Interviewer: Which surface of the target does this antibody Fv cover? The target is a DUF3301 domain-containing protein from Microbulbifer.

Its sequence is: MYYSLGDLIWIFLLALPAWYFWAGMAAKDRVRKIVKDHCMKTGVQLLDDTVMLDRTRIKRDRHGQLRIQRRYEFEFTSTGERRYEGFAVLHGQRITQIQLSPFHLD

The starting Fv is: VH: QVQLVQSGAEVKKPGASVKVSCKASGYSFLFNYLNWMRQAPGQGLEWMGFILPYDGETAYADKFQGRVTFTLDTSISTAYMELSRLRSDDTAVYYCARYIFLKYEDIIDKWGQGTLVTVSS VL: DVVMTQSPLSLPVTLGQPASISCRSSQSLVDIDGINQLHWYLQKPGQSPQLLIYLVSNRDWGVPDRFSGSGSGTDFTLKISRVEAEDVGVYYCMQDLQLPLTFGQGTKLEIK

This is the structural model for those sequences.
Amino acid sequence: MYYSLGDLIWIFLLALPAWYFWAGMAAKDRVRKIVKDHCMKTGVQLLDDTVMLDRTRIKRDRHGQLRIQRRYEFEFTSTGERRYEGFAVLHGQRITQIQLSPFHLD
Amino acid sequence: QVQLVQSGAEVKKPGASVKVSCKASGYSFLFNYLNWMRQAPGQGLEWMGFILPYDGETAYADKFQGRVTFTLDTSISTAYMELSRLRSDDTAVYYCARYIFLKYEDIIDKWGQGTLVTVSS
Amino acid sequence: DVVMTQSPLSLPVTLGQPASISCRSSQSLVDIDGINQLHWYLQKPGQSPQLLIYLVSNRDWGVPDRFSGSGSGTDFTLKISRVEAEDVGVYYCMQDLQLPLTFGQGTKLEIK
Repeated sequence: MYYSLGDLIWIFLLALPAWYFWAGMAAKDRVRKIVKDHCMKTGVQLLDDTVMLDRTRIKRDRHGQLRIQRRYEFEFTSTGERRYEGFAVLHGQRITQIQLSPFHLD
Repeated sequence: QVQLVQSGAEVKKPGASVKVSCKASGYSFLFNYLNWMRQAPGQGLEWMGFILPYDGETAYADKFQGRVTFTLDTSISTAYMELSRLRSDDTAVYYCARYIFLKYEDIIDKWGQGTLVTVSS
Repeated sequence: DVVMTQSPLSLPVTLGQPASISCRSSQSLVDIDGINQLHWYLQKPGQSPQLLIYLVSNRDWGVPDRFSGSGSGTDFTLKISRVEAEDVGVYYCMQDLQLPLTFGQGTKLEIK
């Protein structure tokens, strides 16, 4: 069995969107895990369902290489009574920023 | 208040090593690049490299490659710069300085107070 | 390496008069997104550098509005509309588009 040129073109046309979707899901899962761990170490609780992709850009990293930069917003709580906002920046595969807005422990 | 507090002045002989500390407070130490610069007496600023505390990612300027090592103690939010095989022209004030992400870009906005390292025979 | 060249290197100014500092890079500082990666720092006597202007024209928090920055590509200018005694020090431009990060030679601003 062998493939025609048209078959190869169709395979690539389907593979590219699938790869993009899979990579975006993997990135979000990675960000959620790291942010959750950081929140736990800081003494706050991440609201898991609130991690949302806010922005995607192509930017140079600190080494000068072009990478996809993804910025995620999320919410967390310290006591369960109030929600606070934070963000995380993923540059390629590396988390380069997690920032929590000021919050109260009590 | 964001603060970068460095260790005190040191006097070293040629061939020795020095280890300068930089203790961070008031911000997320793990997720912001930390740079090291130096300034020889009466001279301008020179970049030595950076480290990302989260995973230890580093870059060293070629001039210092092989002589400088950046290390961390994340439990106390402290970064270290060790410069080996000191020469008299390594006499300088050494600074740590942080990146912070403002809106869309990383900016170096806060510098430590500086650590004078004097290398004399 | 990107070479940053400042002019002048020494700038004596009378109080209340304007001052202008030029910074020229050996390569364009425009990033892929059109943003120029050029920053200005002031080192007052006996102090560490402090951020004045980031990304060409944005003043850091607490920087007086008499400071302004302009330029693009390879040519950049820092202007002080009315020099005050507290403005004395050495001014540096810096690029962080490419490693190594590089600074200009510095411009020493003094009061006549």

Designer: It covers several strands, a loop carrying R62 and H63, and a helical patch at I34 and H38. Basic residues such as R57, K59 and R94 lie among hydrophobic ones such as L66, F87 and I98. Target residues have no prefix, while H: and L: mark the binder's heavy and light chains, each numbered sequentially. All structures and binding outcomes here are computed predictions, not measurements.

Interviewer: The first trial is H:F50→W. What happens?

Designer: H:F50, in CDR-H2, rests against R62 and H63. Tryptophan brings a large predicted loss relative to the start. The variant has no reliable modelled pose, so I can only infer that the bigger ring crowds the target's loop.

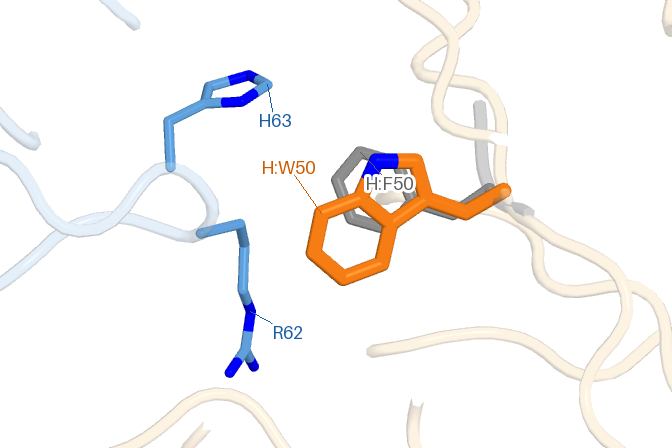
H:F50→W beside R62 and H63, with the old side chain in gray, the new one in orange and target residues in blue. Here and below, any dashes link polar atoms that lie close in one sampled model; the text counts only contacts that most of the models share.

Interviewer: What about L:D33→Y?

Designer: This CDR-L1 aspartate forms salt bridges with R57 and K59 and lies against the lysine. The variant ranks far worse, and its placement is uncertain. A bulky neutral ring probably cannot stand in for a carboxylate between these positive charges.

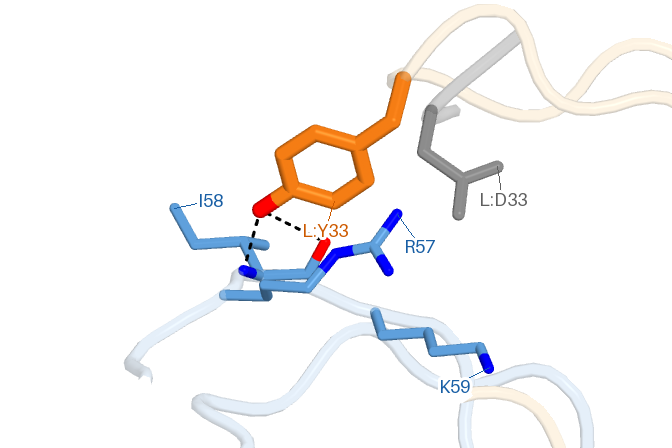
L:D33→Y with target residues R57, I58 and K59.

Interviewer: How does H:Y33→R fare?

Designer: H:Y33, in CDR-H1, leans on R62 and T96. Arginine is expected to reduce affinity sharply, and no dependable complex emerges. Lost ring packing is a likely cause, perhaps compounded by a positive charge beside R62.

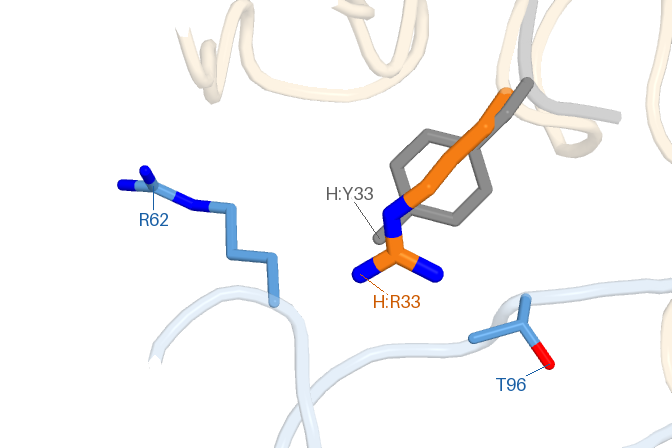
H:Y33→R with target residues R62 and T96.

Interviewer: And L:D31→Y?

Designer: Here a CDR-L1 aspartate pairs with K59 and R60. Tyrosine underperforms badly in silico, leaving the binding geometry unresolved. As with L:D33, the replacement removes a negative charge facing a basic stretch, which plausibly explains the result.

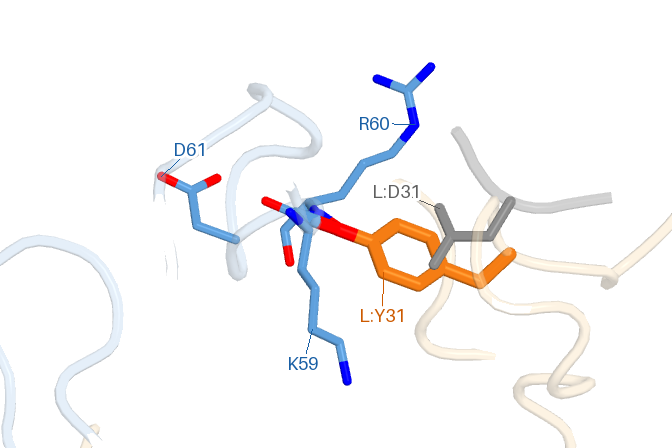
L:D31→Y near target residues K59, R60 and D61.

Interviewer: What does H:E57→M do?

Designer: This CDR-H2 glutamate hydrogen-bonds to H63, forms a salt bridge with R94 and sits against both. The predicted loss is large, with no trustworthy pose to inspect. Methionine has similar length but no charge, suggesting that the carboxylate matters.

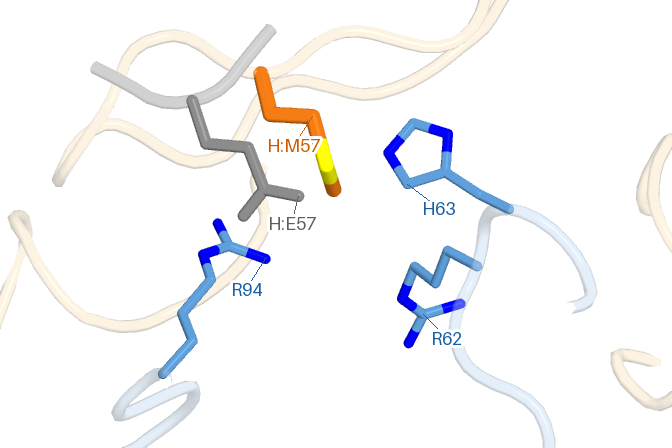
H:E57→M with target residues R62, H63 and R94.

Interviewer: How about L:L99→Y?

Designer: The leucine, in CDR-L3, lies against R62. With tyrosine the design ranks far worse and cannot be placed with confidence. There may be too little room beside the loop for a long, rigid side chain.

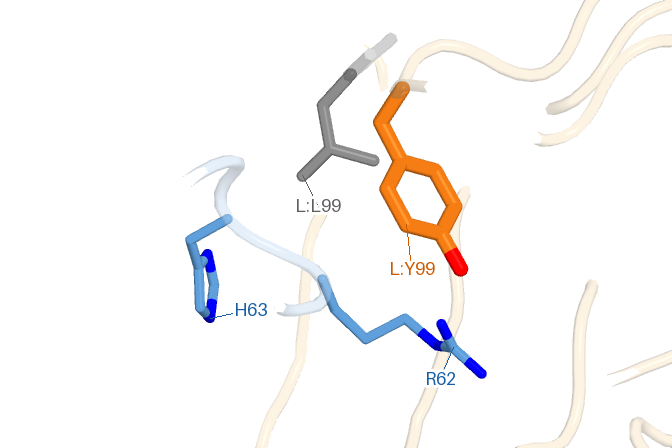
L:L99→Y beside target residues R62 and H63.

Interviewer: And L:D96→L, in the same CDR?

Designer: L:D96 makes a salt bridge with R62. Leucine is expected to reduce affinity greatly. Its contacts cannot be read reliably, but a hydrocarbon side chain would deprive the arginine of a charge partner.

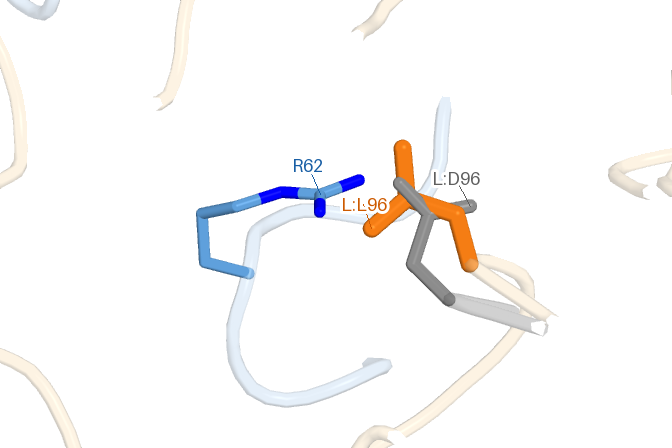
L:D96→L, overlaid on the earlier design's pose, with target residue R62.

Interviewer: What comes of H:Y54→S?

Designer: This CDR-H2 tyrosine only grazes I34. Serine gives a predicted gain, and the variant replaces the start as the running best. The serine itself just brushes I95, but H:S28 now settles against I98, and H:F31 gains a backbone-to-backbone hydrogen bond with Q97. Removing a little-used ring may let CDR-H1 seat more closely on that strand.

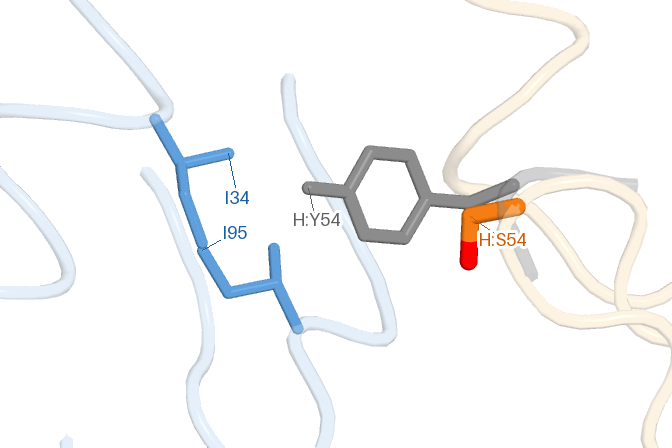
H:Y54→S with target residues I34 and I95.

Interviewer: On that background, what does L:L99→S do?

Designer: In the running best, the leucine has only glancing contact with R62 and H63. Serine ranks about the same and is not kept. It has no persistent target contact; elsewhere, H:E57 gains packing against H63 and H:Y104 loses a backbone hydrogen bond to R57. Taken with the tyrosine result, this suggests that avoiding bulk here matters more than leucine's own contribution.

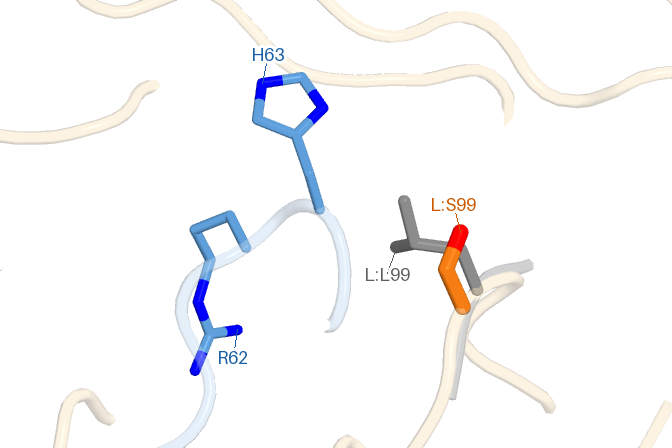
L:L99→S beside target residues R62 and H63.

Interviewer: What about L:I32→S?

Designer: This CDR-L1 isoleucine nestles against I58 and L66. The replacement underperforms the running best in silico. Serine makes a hydrogen bond to the backbone of I58, but that apparently does not repay the lost hydrophobic packing. Polar groups must give up water to pair, so a new hydrogen bond often yields little.

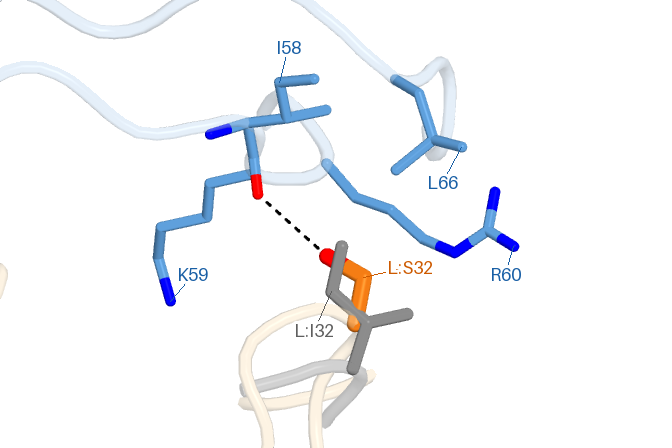
L:I32→S with target residues I58, K59, R60 and L66.

Interviewer: How does H:F31→H compare?

Designer: H:F31, in CDR-H1, fits between helix and strand, touching I34, H38, I95, Q97 and I98, while its backbone bonds to that of Q97. Histidine produces a large predicted loss and no well-defined complex. Its smaller, more polar ring is probably a poor match for a pocket lined with isoleucines.

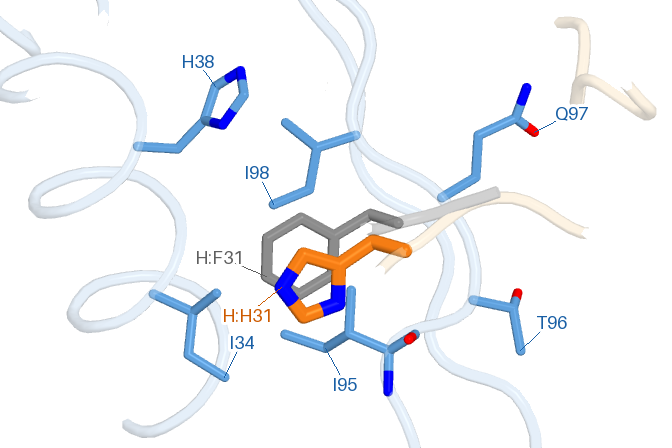
H:F31→H among target residues I34, H38, I95, T96, Q97 and I98.

Interviewer: And H:Y33→T?

Designer: The tyrosine still lies against R62 and T96. Threonine ranks far worse, with no credible pose. Since a small neutral residue and a long positive one both fare poorly, the missing aromatic ring is the likeliest shared cause. Such rings can stack well with arginine's flat charged group.

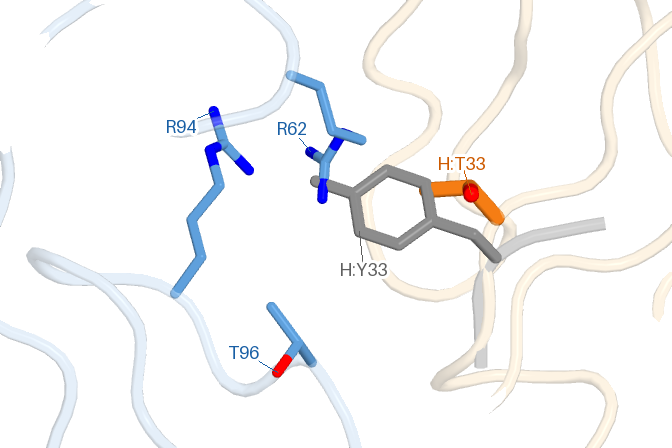
H:Y33→T with target residues R62, R94 and T96.

Interviewer: What happens with H:D55→H?

Designer: This CDR-H2 aspartate forms a salt bridge with R94. Histidine is expected to reduce affinity substantially, and the arrangement of the complex becomes uncertain. Being mostly neutral, it presumably cannot balance the arginine's charge.

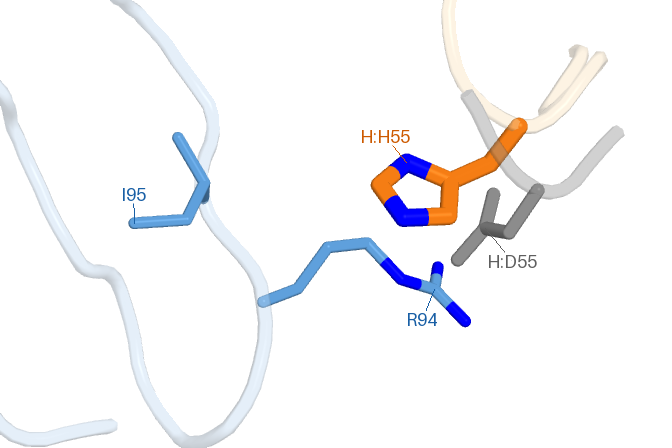
H:D55→H near target residues R94 and I95.

Interviewer: What about H:I100→G?

Designer: The isoleucine, in CDR-H3, merely skims Q97 and Q99. Glycine outperforms the running best in silico and is carried forward alongside H:Y54→S. Its backbone hydrogen-bonds to Q97, and H:D106 also gains a hydrogen bond to Q97, although H:F101 loses contact with Q69. Dropping the branched side chain may give the loop the room or flexibility to approach Q97.

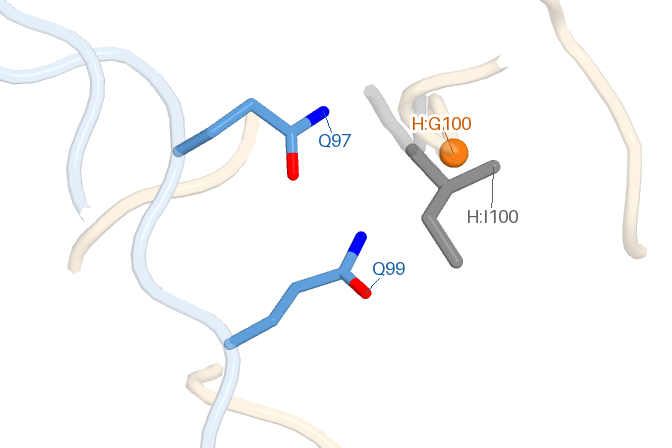
H:I100→G with target residues Q97 and Q99.

Interviewer: How does L:D96→E fare?

Designer: The aspartate is paired with R62. Predicted binding is essentially unchanged, so the running best keeps aspartate. Glutamate preserves the salt bridge, and the contrast with leucine suggests that charge counts for more than exact length here.

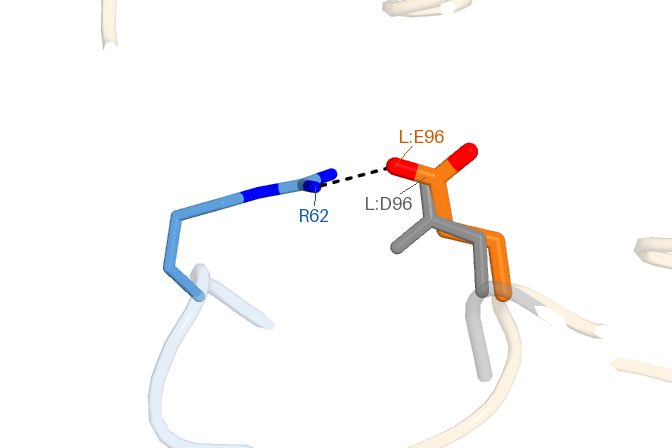
L:D96→E beside target residue R62.

Interviewer: And H:A59→N?

Designer: This CDR-H2 alanine makes only faint contact with H63. Asparagine comes out roughly level in silico and is not adopted. It touches H63 just as lightly, so its amide seems to find no useful partner.

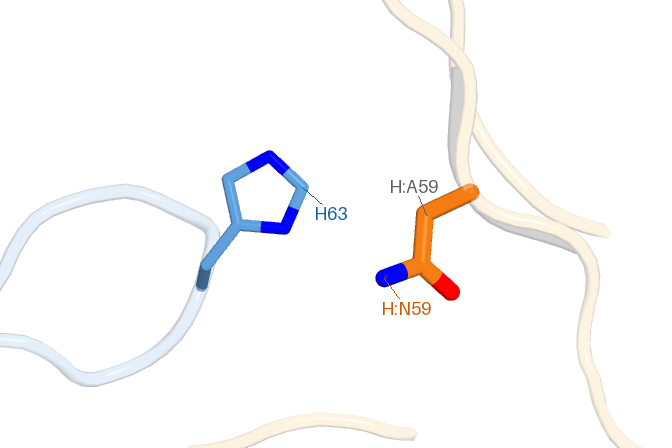
H:A59→N near target residue H63.

Interviewer: What does H:R98→N do?

Designer: H:R98, at the base of CDR-H3, has no lasting contact with the target. The variant ranks far worse. Asparagine has no lasting contact either, but the interface shifts around it. H:N32 and the backbone of H:Y99 lose their hydrogen bonds to Q97, and H:F101 trades V89 for Q99. H:F31 gains packing against Q97 and a backbone hydrogen bond with I98. Direct contacts cannot explain this loss; the arginine may help hold the heavy-chain loops in shape.

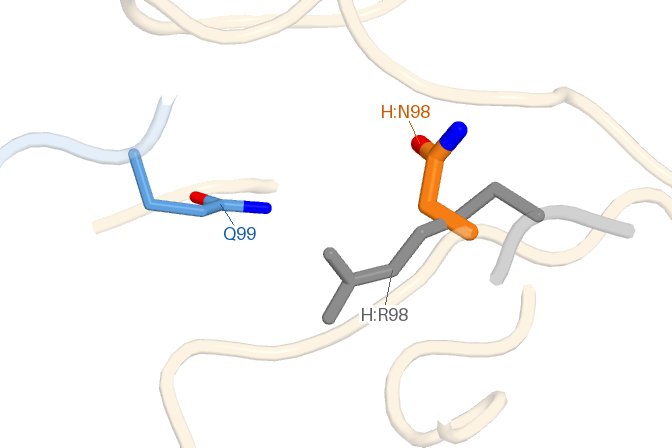
H:R98→N with target residue Q99.

Interviewer: What about H:E57→D?

Designer: In the running best, the glutamate hydrogen-bonds to H63 and lies against R94, forming a salt bridge with it. Aspartate is expected to enhance affinity and is kept. It retains those interactions and adds packing against H63. Unlike methionine it preserves the charge, and its shorter chain may allow a snugger fit, though the contacts differ too little to be sure.

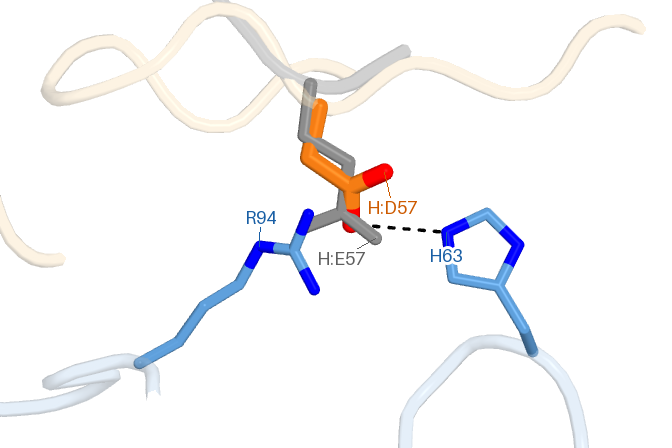
H:E57→D with target residues H63 and R94.

Interviewer: Which design is best overall?

Designer: The one carrying H:Y54→S/H:E57→D/H:I100→G, with the light chain unchanged. It ranks far better than the start, and its interface is predicted with confidence.

Its sequence is: VH: QVQLVQSGAEVKKPGASVKVSCKASGYSFLFNYLNWMRQAPGQGLEWMGFILPSDGDTAYADKFQGRVTFTLDTSISTAYMELSRLRSDDTAVYYCARYGFLKYEDIIDKWGQGTLVTVSS VL: DVVMTQSPLSLPVTLGQPASISCRSSQSLVDIDGINQLHWYLQKPGQSPQLLIYLVSNRDWGVPDRFSGSGSGTDFTLKISRVEAEDVGVYYCMQDLQLPLTFGQGTKLEIK

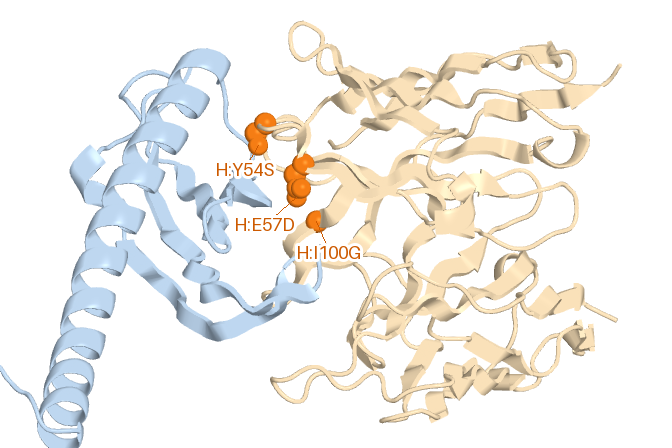
The whole final complex, with the target in pale blue, the binder in pale orange and side chains that differ from the start as orange spheres.

Interviewer: So what does this target want from a binder?

Designer: The predictions favor acidic side chains facing its basic ones: L:D31 and L:D33 at the strand bearing R57 and K59, H:D55 and H:D57 at R94, and L:D96 at R62. Aspartate is preferred to glutamate at H:57, while either serves at L:96.

They also favor well-fitted packing, with H:F31 between helix and strand, the rings of H:Y33 and H:F50 around R62, and hydrophobic L:I32 against L66. Serine at H:54 and glycine at H:100 appear to help the loops hydrogen-bond with Q97. In CDR-H3, H:Y99, H:F101, H:Y104 and H:E105 also contact the target, though no trial tests them.

They argue against removing the tested acids, enlarging H:F50 or L:L99, giving up the ring at H:Y33, or making H:F31 or L:I32 polar. They also favor keeping H:R98, which seems to support the interface from behind.